Side-chain swaps in a minibinder against a HalOD1 output domain-containing protein

The target was a HalOD1 output domain-containing protein from Haloarcula.

Target sequence: MALDPWAPPSQTTVPASVRIIEAVAELEGVDPLALEPGLDEVIDTDALDYLLRHDGAPFTLEFSYGTHHVLLTETAIHIDGRTTLYHD

Starting binder sequence: SGPNQTKEEIEAILDEIFDIVVGAEPGAPPDDRRVLRWMKKLLQILFRMSEGMTADEFRRALIELLRKFAEMVAERPGLSGLQPILDEFERELA

Predicted starting complex, target first:
């Protein structure tokens, strides 16, 4: 039961939406708990995490998050052209 | 309960809060569901940050997060039932 966005935090691996929030907060130099706007104001984070759990098919998803341009593919997160892999 | 909780006990409380937030999502209007989804993300982030915290730091951070949640639900009639639950968890941690 590795990637279940509905499982409690102590019982799951890191959802993609959480990785996006952490990456944006790092770029902005802020506490991720204080990041505004919340990512869920911009996109349905449960739907995003569900899509990324069911990988294999090529896809591209783009959106703006504050001043950042986010580009997601089946293999990576790109924020303002910087790449973060889903799996470290 | 109170300042003598271990990190594992605080994790269990965080997980209980998470489960309550998840349980509130069905039947909530779209705007309220969006707030609940954000609350879930904040709990997930705090859990990850807790790896680098002492139990006391984690407890204090969870109290502060519960206060933030109270603010987030304060003007939302559909989420008003969460207020006493959030208050009780804050008292348990204090």
């Amino acid at each position: 039961m590795a990637l279940d966005p509905w499982a409690p935090p102590s019982q799951t691996t890191v959802p993609a939406s959480v990785r996006i929030i952490e990456a944006v907060a790092e770029l902005e130099g802020v506490d991720p708990l204080a990041l505004e706007p919340g990512l869920d104001e911009v996109i349905d984070t449960d739907a995003l995490d569900y899509l990324l759990r069911h990988d294999g098919a090529p896809f591209t998803l783009e959106f703006s998050y504050g001043t950042h341009h986010v580009l997601l593919t089946e293999t990576a997160i790109h924020i303002d052209g910087r790449t973060t892999l889903y799996h470290d | 309960s109170g300042p003598n909780q271990t990190k594992e006990e605080i994790e269990a409380i965080l997980d209980e809060i998470f489960d309550i937030v998840v349980g509130a999502e069905p039947g909530a209007p779209p705007d309220d569901r969006r707030v609940l989804r954000w609350m879930k993300k904040l709990l997930q982030i705090l859990f990850r940050m807790s790896e680098g915290m002492t139990a006391d730091e984690f407890r204090r951070a969870l109290i502060e997060l519960l206060r933030k949640f109270a603010e987030m639900v304060a003007e939302r009639p559909g989420l008003s039932g969460l207020q006493p639950i959030l208050d009780e968890f804050e008292r348990e941690l204090a």

All structures and binding effects were predicted from computer models of the interface, and none was measured.

(1) M49K, in binder helix 2, ranked better than the starting design. The methionine had rested against target L33. Lysine kept that contact and added a salt bridge to target D31, which probably outweighed the loss of another between binder K41 and target D46. This mutant became the template, the best design so far and the basis for further swaps.

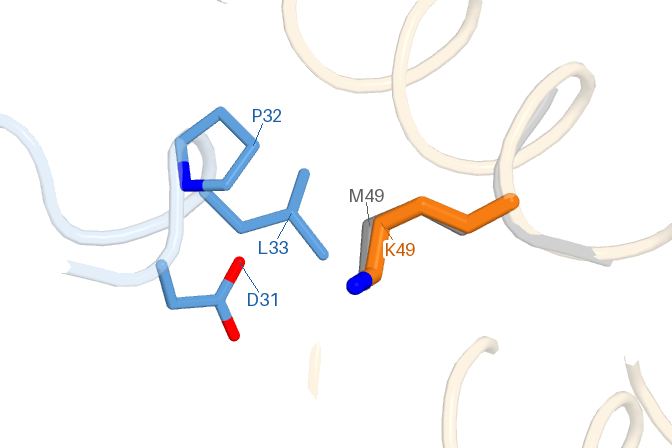
M49K beside target D31, P32 and L33, with the old side chain gray, the new one orange and target residues blue. Throughout, dashed lines are the polar contacts of just the one model drawn; the text follows the consensus of the predictions, so the two can differ.

(2) R37N with W38L, both in helix 2, was predicted to bind more weakly than the template. Binder R37 had formed salt bridges with target D40 and D44, whereas asparagine offered only a hydrogen bond to target D46. The smaller leucine gave up the tryptophan's packing against target I21, G38 and L39. Either loss could have been responsible, and neither swap was kept.

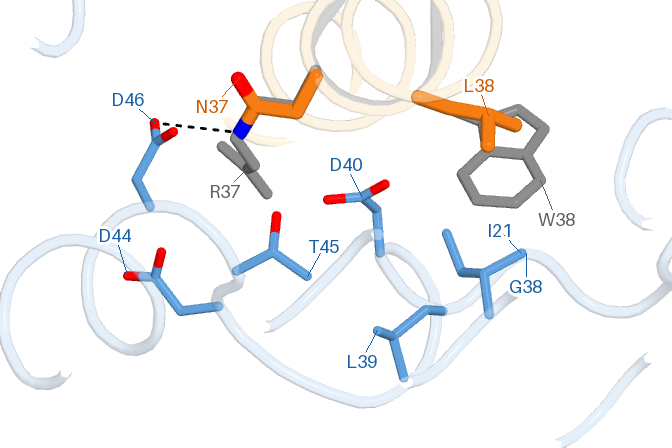
R37N and W38L with target I21, G38, L39, D40, D44 and D46.

(3) E25Q, in helix 1, was predicted to stabilize the complex. The glutamate had placed a negative charge near target D46. Glutamine, similar in size but neutral, hydrogen-bonded to that aspartate, apparently turning a repulsion into an attraction. The swap entered the template.

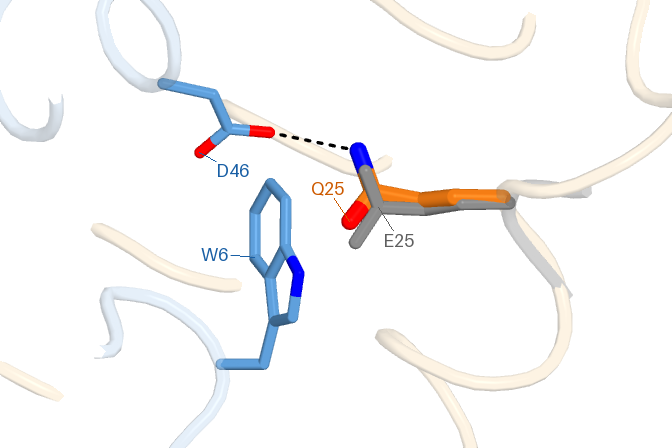
E25Q near target W6 and D46.

(4) K49Y lowered the predicted affinity and was discarded. Tyrosine lay against target P32 but lost both the salt bridge to target D31 and the contact with target L33. Lysine had now outranked two uncharged residues here, suggesting that its charge mattered.

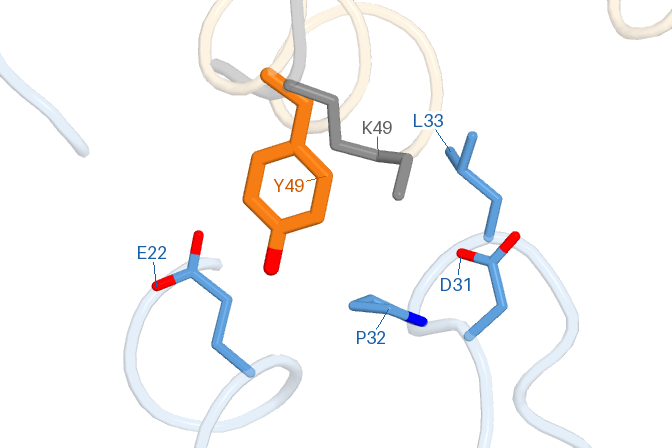
K49Y with target D31, P32 and L33.

(5) Q44E with L46I, in helix 2, ranked far worse and was not retained. Binder Q44 had touched target P9 and V18, but glutamate reached only V18. At binder position 46, either side chain merely grazed target L33. Two hydrogen bonds also disappeared, from binder D15 to the target S10 backbone and from binder Q25 to target D46. Added negative charge may have been costly against this acidic target, although the swaps were not tested separately.

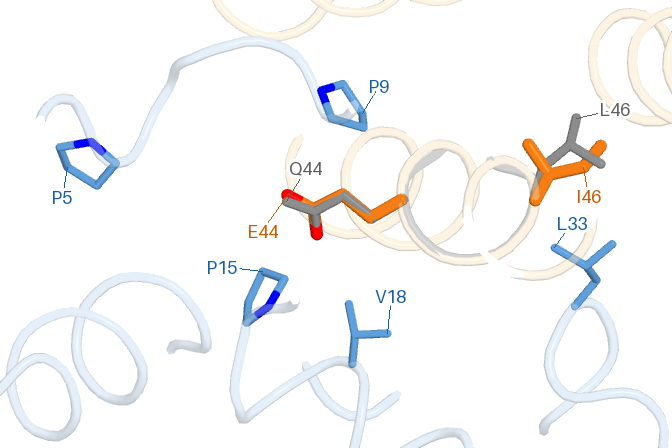
Q44E and L46I with target P9, P15, V18 and L33.

(6) R48G, in helix 2, was predicted to destabilize the complex severely, and the arginine stayed. It had packed against target V14 and formed a salt bridge with target E22, benefits that seemingly exceeded any repulsion from nearby target R19. Glycine made no lasting contact, and its flexibility may also have loosened the helix.

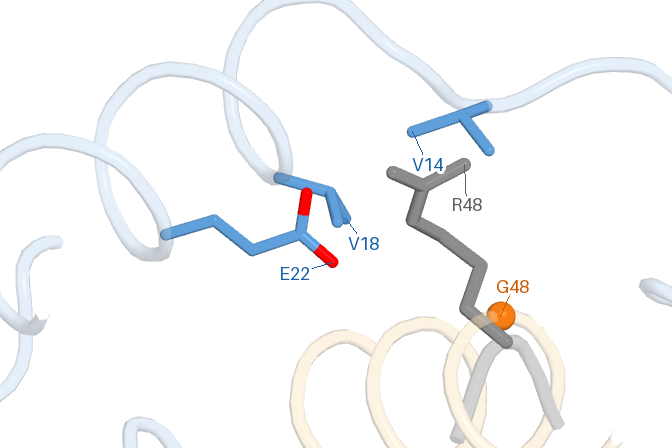
R48G opposite target V14, V18 and E22.

(7) F47L, in helix 2, left the predicted affinity essentially unchanged. Leucine covered target P9 and S10 as phenylalanine had, so an aromatic ring appeared unnecessary there. The template retained F47.

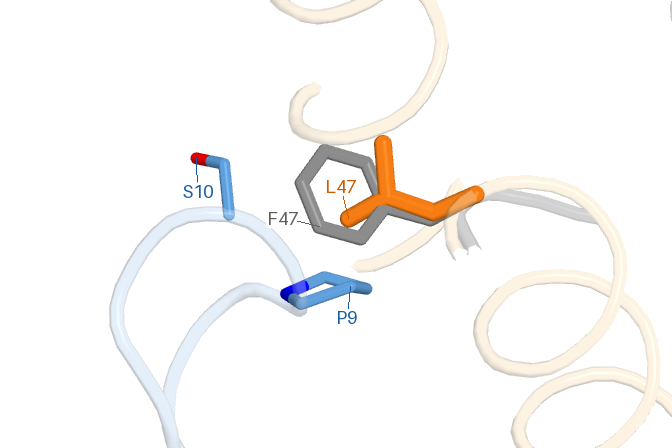
F47L against target P9 and S10.

(8) Q25M was predicted to diminish binding and was dropped. Methionine leaned on target W6 but could not replace the amide's hydrogen bond to target D46, and binder Q44 lost touch with target P9. The new nonpolar contact seemed insufficient compensation.

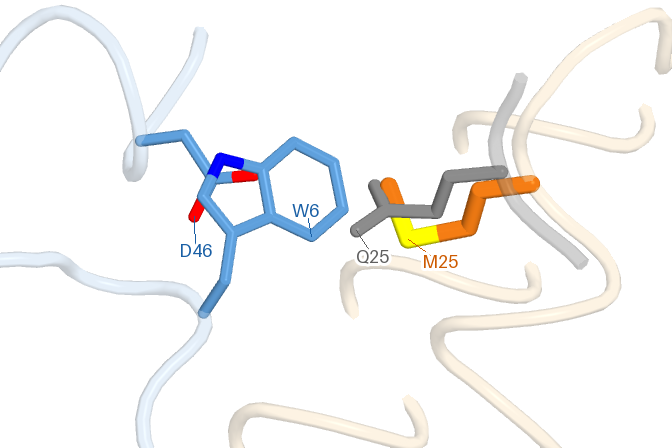
Q25M with target W6 and D46.

(9) Q25I ranked much worse than the template, which again kept glutamine. Isoleucine likewise traded the bond to target D46 for packing on target W6. Binder D15 also lost its hydrogen bond to the target S10 backbone, while binder K41 and K68 gained salt bridges to target D46 and E36, respectively. These contacts did not clearly explain why isoleucine fared worse than methionine.

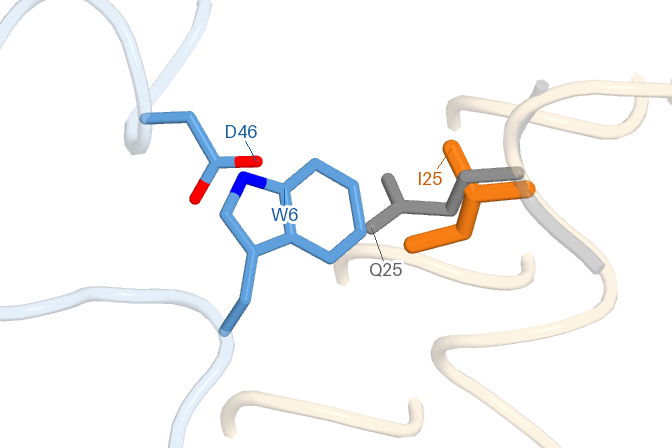
Q25I with target W6 and D46.

(10) The helix 2 triple mutant R34A, R37M and L46H had a much lower predicted affinity and was set aside. Alanine scarcely reached target D40, on which binder R34 had rested. Methionine touched target D46 but lacked the salt bridges of binder R37 to target D40 and D44, and histidine made no consistent contact. As in mutant 2, removal of R37 accompanied a decline, but its share could not be isolated.

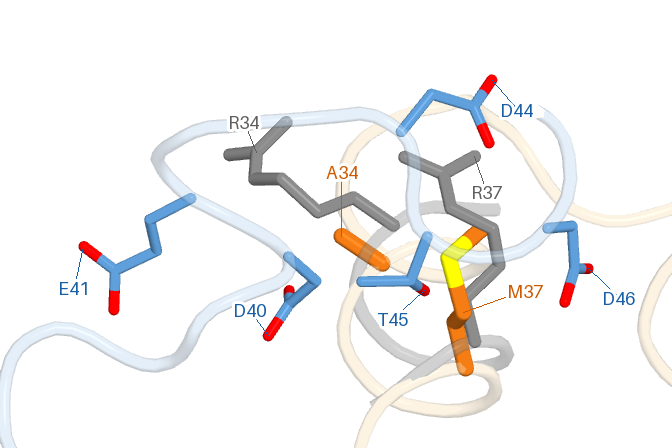
R37M and R34A facing target D40, E41, D44 and D46.

(11) Q44L with R48Y was predicted to bind more weakly and was not carried forward. Leucine held target V18 but not P9, while tyrosine lay on target V14 and P15 without the salt bridge to target E22. The binder also shifted, and its L14 and D15 lost contacts along target P8 to S10. The missing salt bridge was a plausible contributor, consistent with mutant 6.

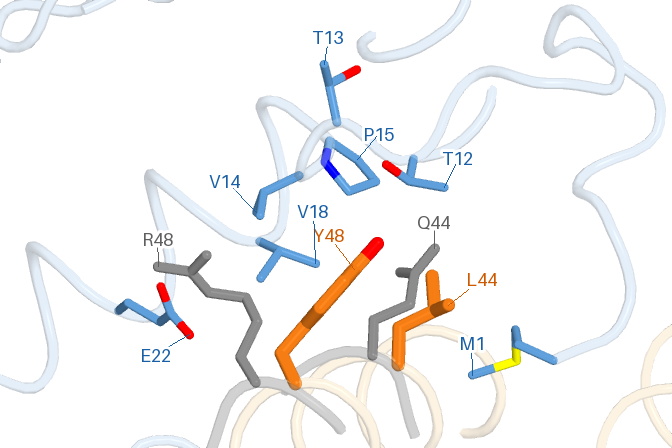
R48Y and Q44L with target V14, P15, V18 and E22.

(12) K41R with L42Q, in helix 2, was predicted to boost binding, and both swaps joined the template. Arginine preserved the lysine's contacts with target S17, I21, T45 and D49, adding a hydrogen bond to T45 and a salt bridge to target D46. Its broad guanidinium group can engage several oxygens at once. Glutamine still packed on target L33 and also hydrogen-bonded to its backbone, as leucine's side chain could not. Either gain may have offset the packing that binder W38 lost with target I21 and G38.

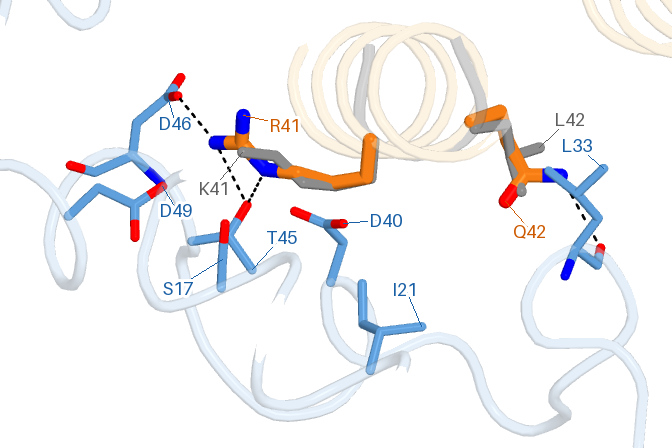
K41R and L42Q with target S17, I21, L33, T45, D46 and D49.

(13) L43M, in helix 2, ranked level with the template and was not adopted. Both side chains only brushed target P9, which probably left little to gain or lose.

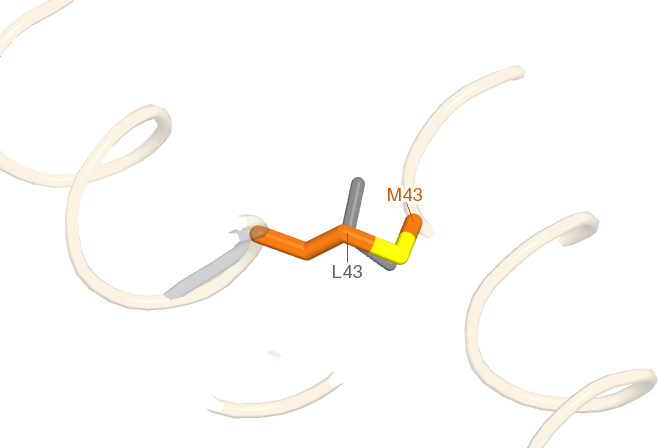
L43M, with no target residue near enough to be drawn.

(14) Q25P with R41E was predicted to destabilize the complex, and the template stood. Proline lost the hydrogen bond to target D46. Glutamate kept contact with target I21 and T45, but forfeited the salt bridges to target D46 and D49 and brought a like charge near target D40. Charge reversal in this acidic patch was a likely cause, though proline may also have contributed.

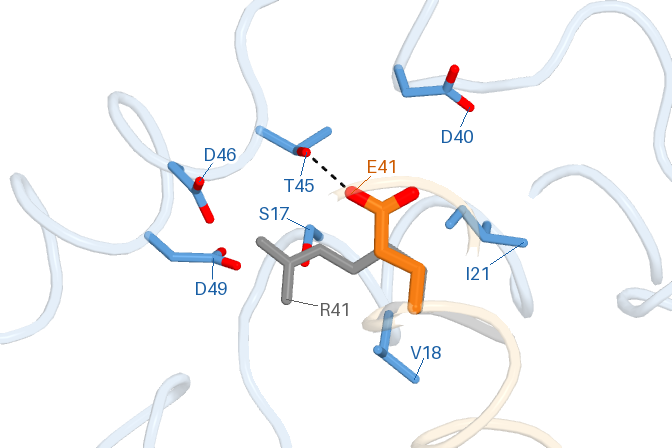
R41E among target S17, I21, D40, T45, D46 and D49.

(15) E11I and D19L in helix 1, together with A74G in helix 3, raised the predicted affinity, and all three entered the template. Leucine settled against target P8, where the aspartate had only skimmed target W6 and P8. Isoleucine made a marginal new contact with target S10, and binder position 74 had no stable contact before or after. Better packing and the removal of two negative charges were both possible explanations, and no single swap could be credited.

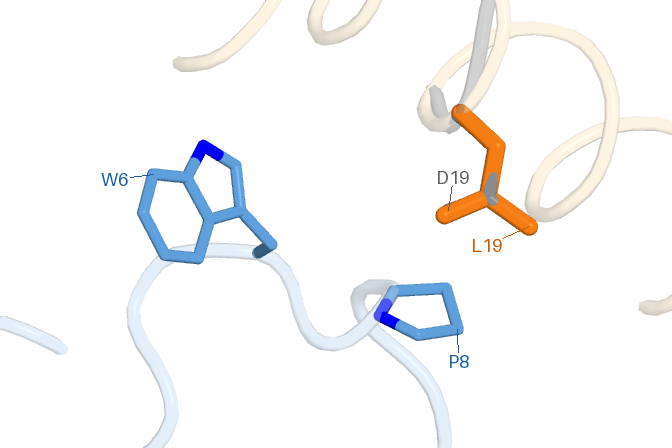
D19L beside target W6 and P8.

(16) F18V, in helix 1, ranked worse and was rejected. The phenylalanine ring had spanned target A7, P8 and P9, whereas valine reached only P9. Binder I45 also lost contact with target V18. Valine was probably too small to cover this proline-rich loop.

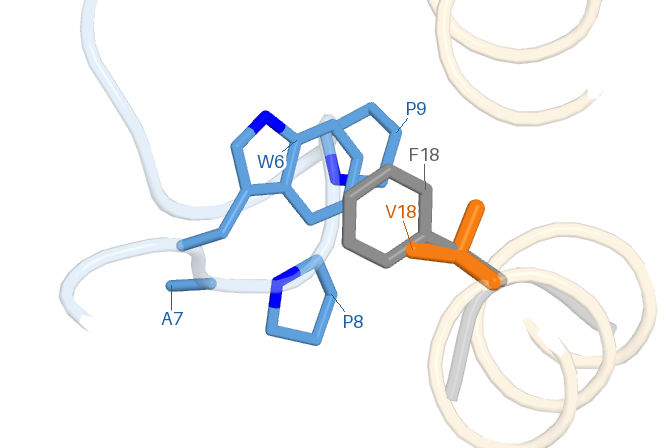
F18V along target W6, A7, P8 and P9.

The best design overall was mutant 15, carrying E11I, D19L, E25Q, K41R, L42Q, M49K and A74G. It ranked far better than the starting binder, and its interface was predicted with confidence.

Final binder sequence: SGPNQTKEEIIAILDEIFLIVVGAQPGAPPDDRRVLRWMKRQLQILFRKSEGMTADEFRRALIELLRKFAEMVGERPGLSGLQPILDEFERELA

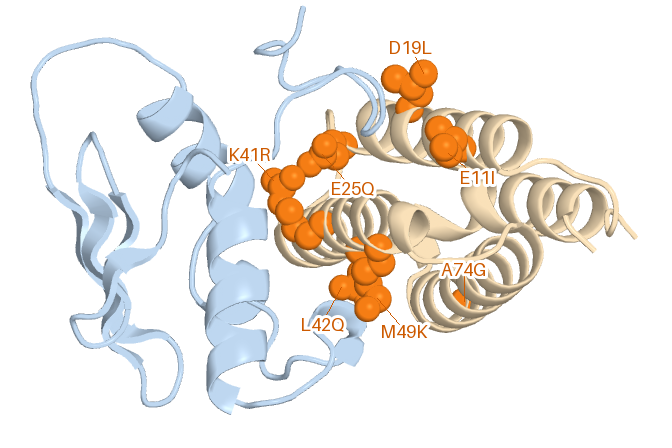
The final complex, with the target pale blue, the binder pale orange and side chains that differ from the start as orange spheres.

Overall, the predictions favored positive side chains on binder helix 2 facing the target's acidic residues: R37 at D40 and D44, R41 at D46 and D49, R48 at E22, and K49 at D31. Neutral amides suited binder position 25, bonded to target D46, and position 42, bonded to the target L33 backbone. The evidence for positions 37, 41 and 42 came only from combined swaps.

Against the target's W6 to S10 loop, the favored design presented nonpolar L14, F18, L19, V22 and F47, with binder D15 hydrogen-bonding to target S10. A large side chain was preferred at binder position 18, while position 47 tolerated leucine and position 43 methionine. Binder I45 covered target V18, I21, P32 and L33 but was never varied. The predictions argued against placing acidic residues near the target's aspartates, removing the basic side chains that paired with its carboxylates, shrinking F18, or exchanging the hydrogen bond of Q25 for nonpolar packing.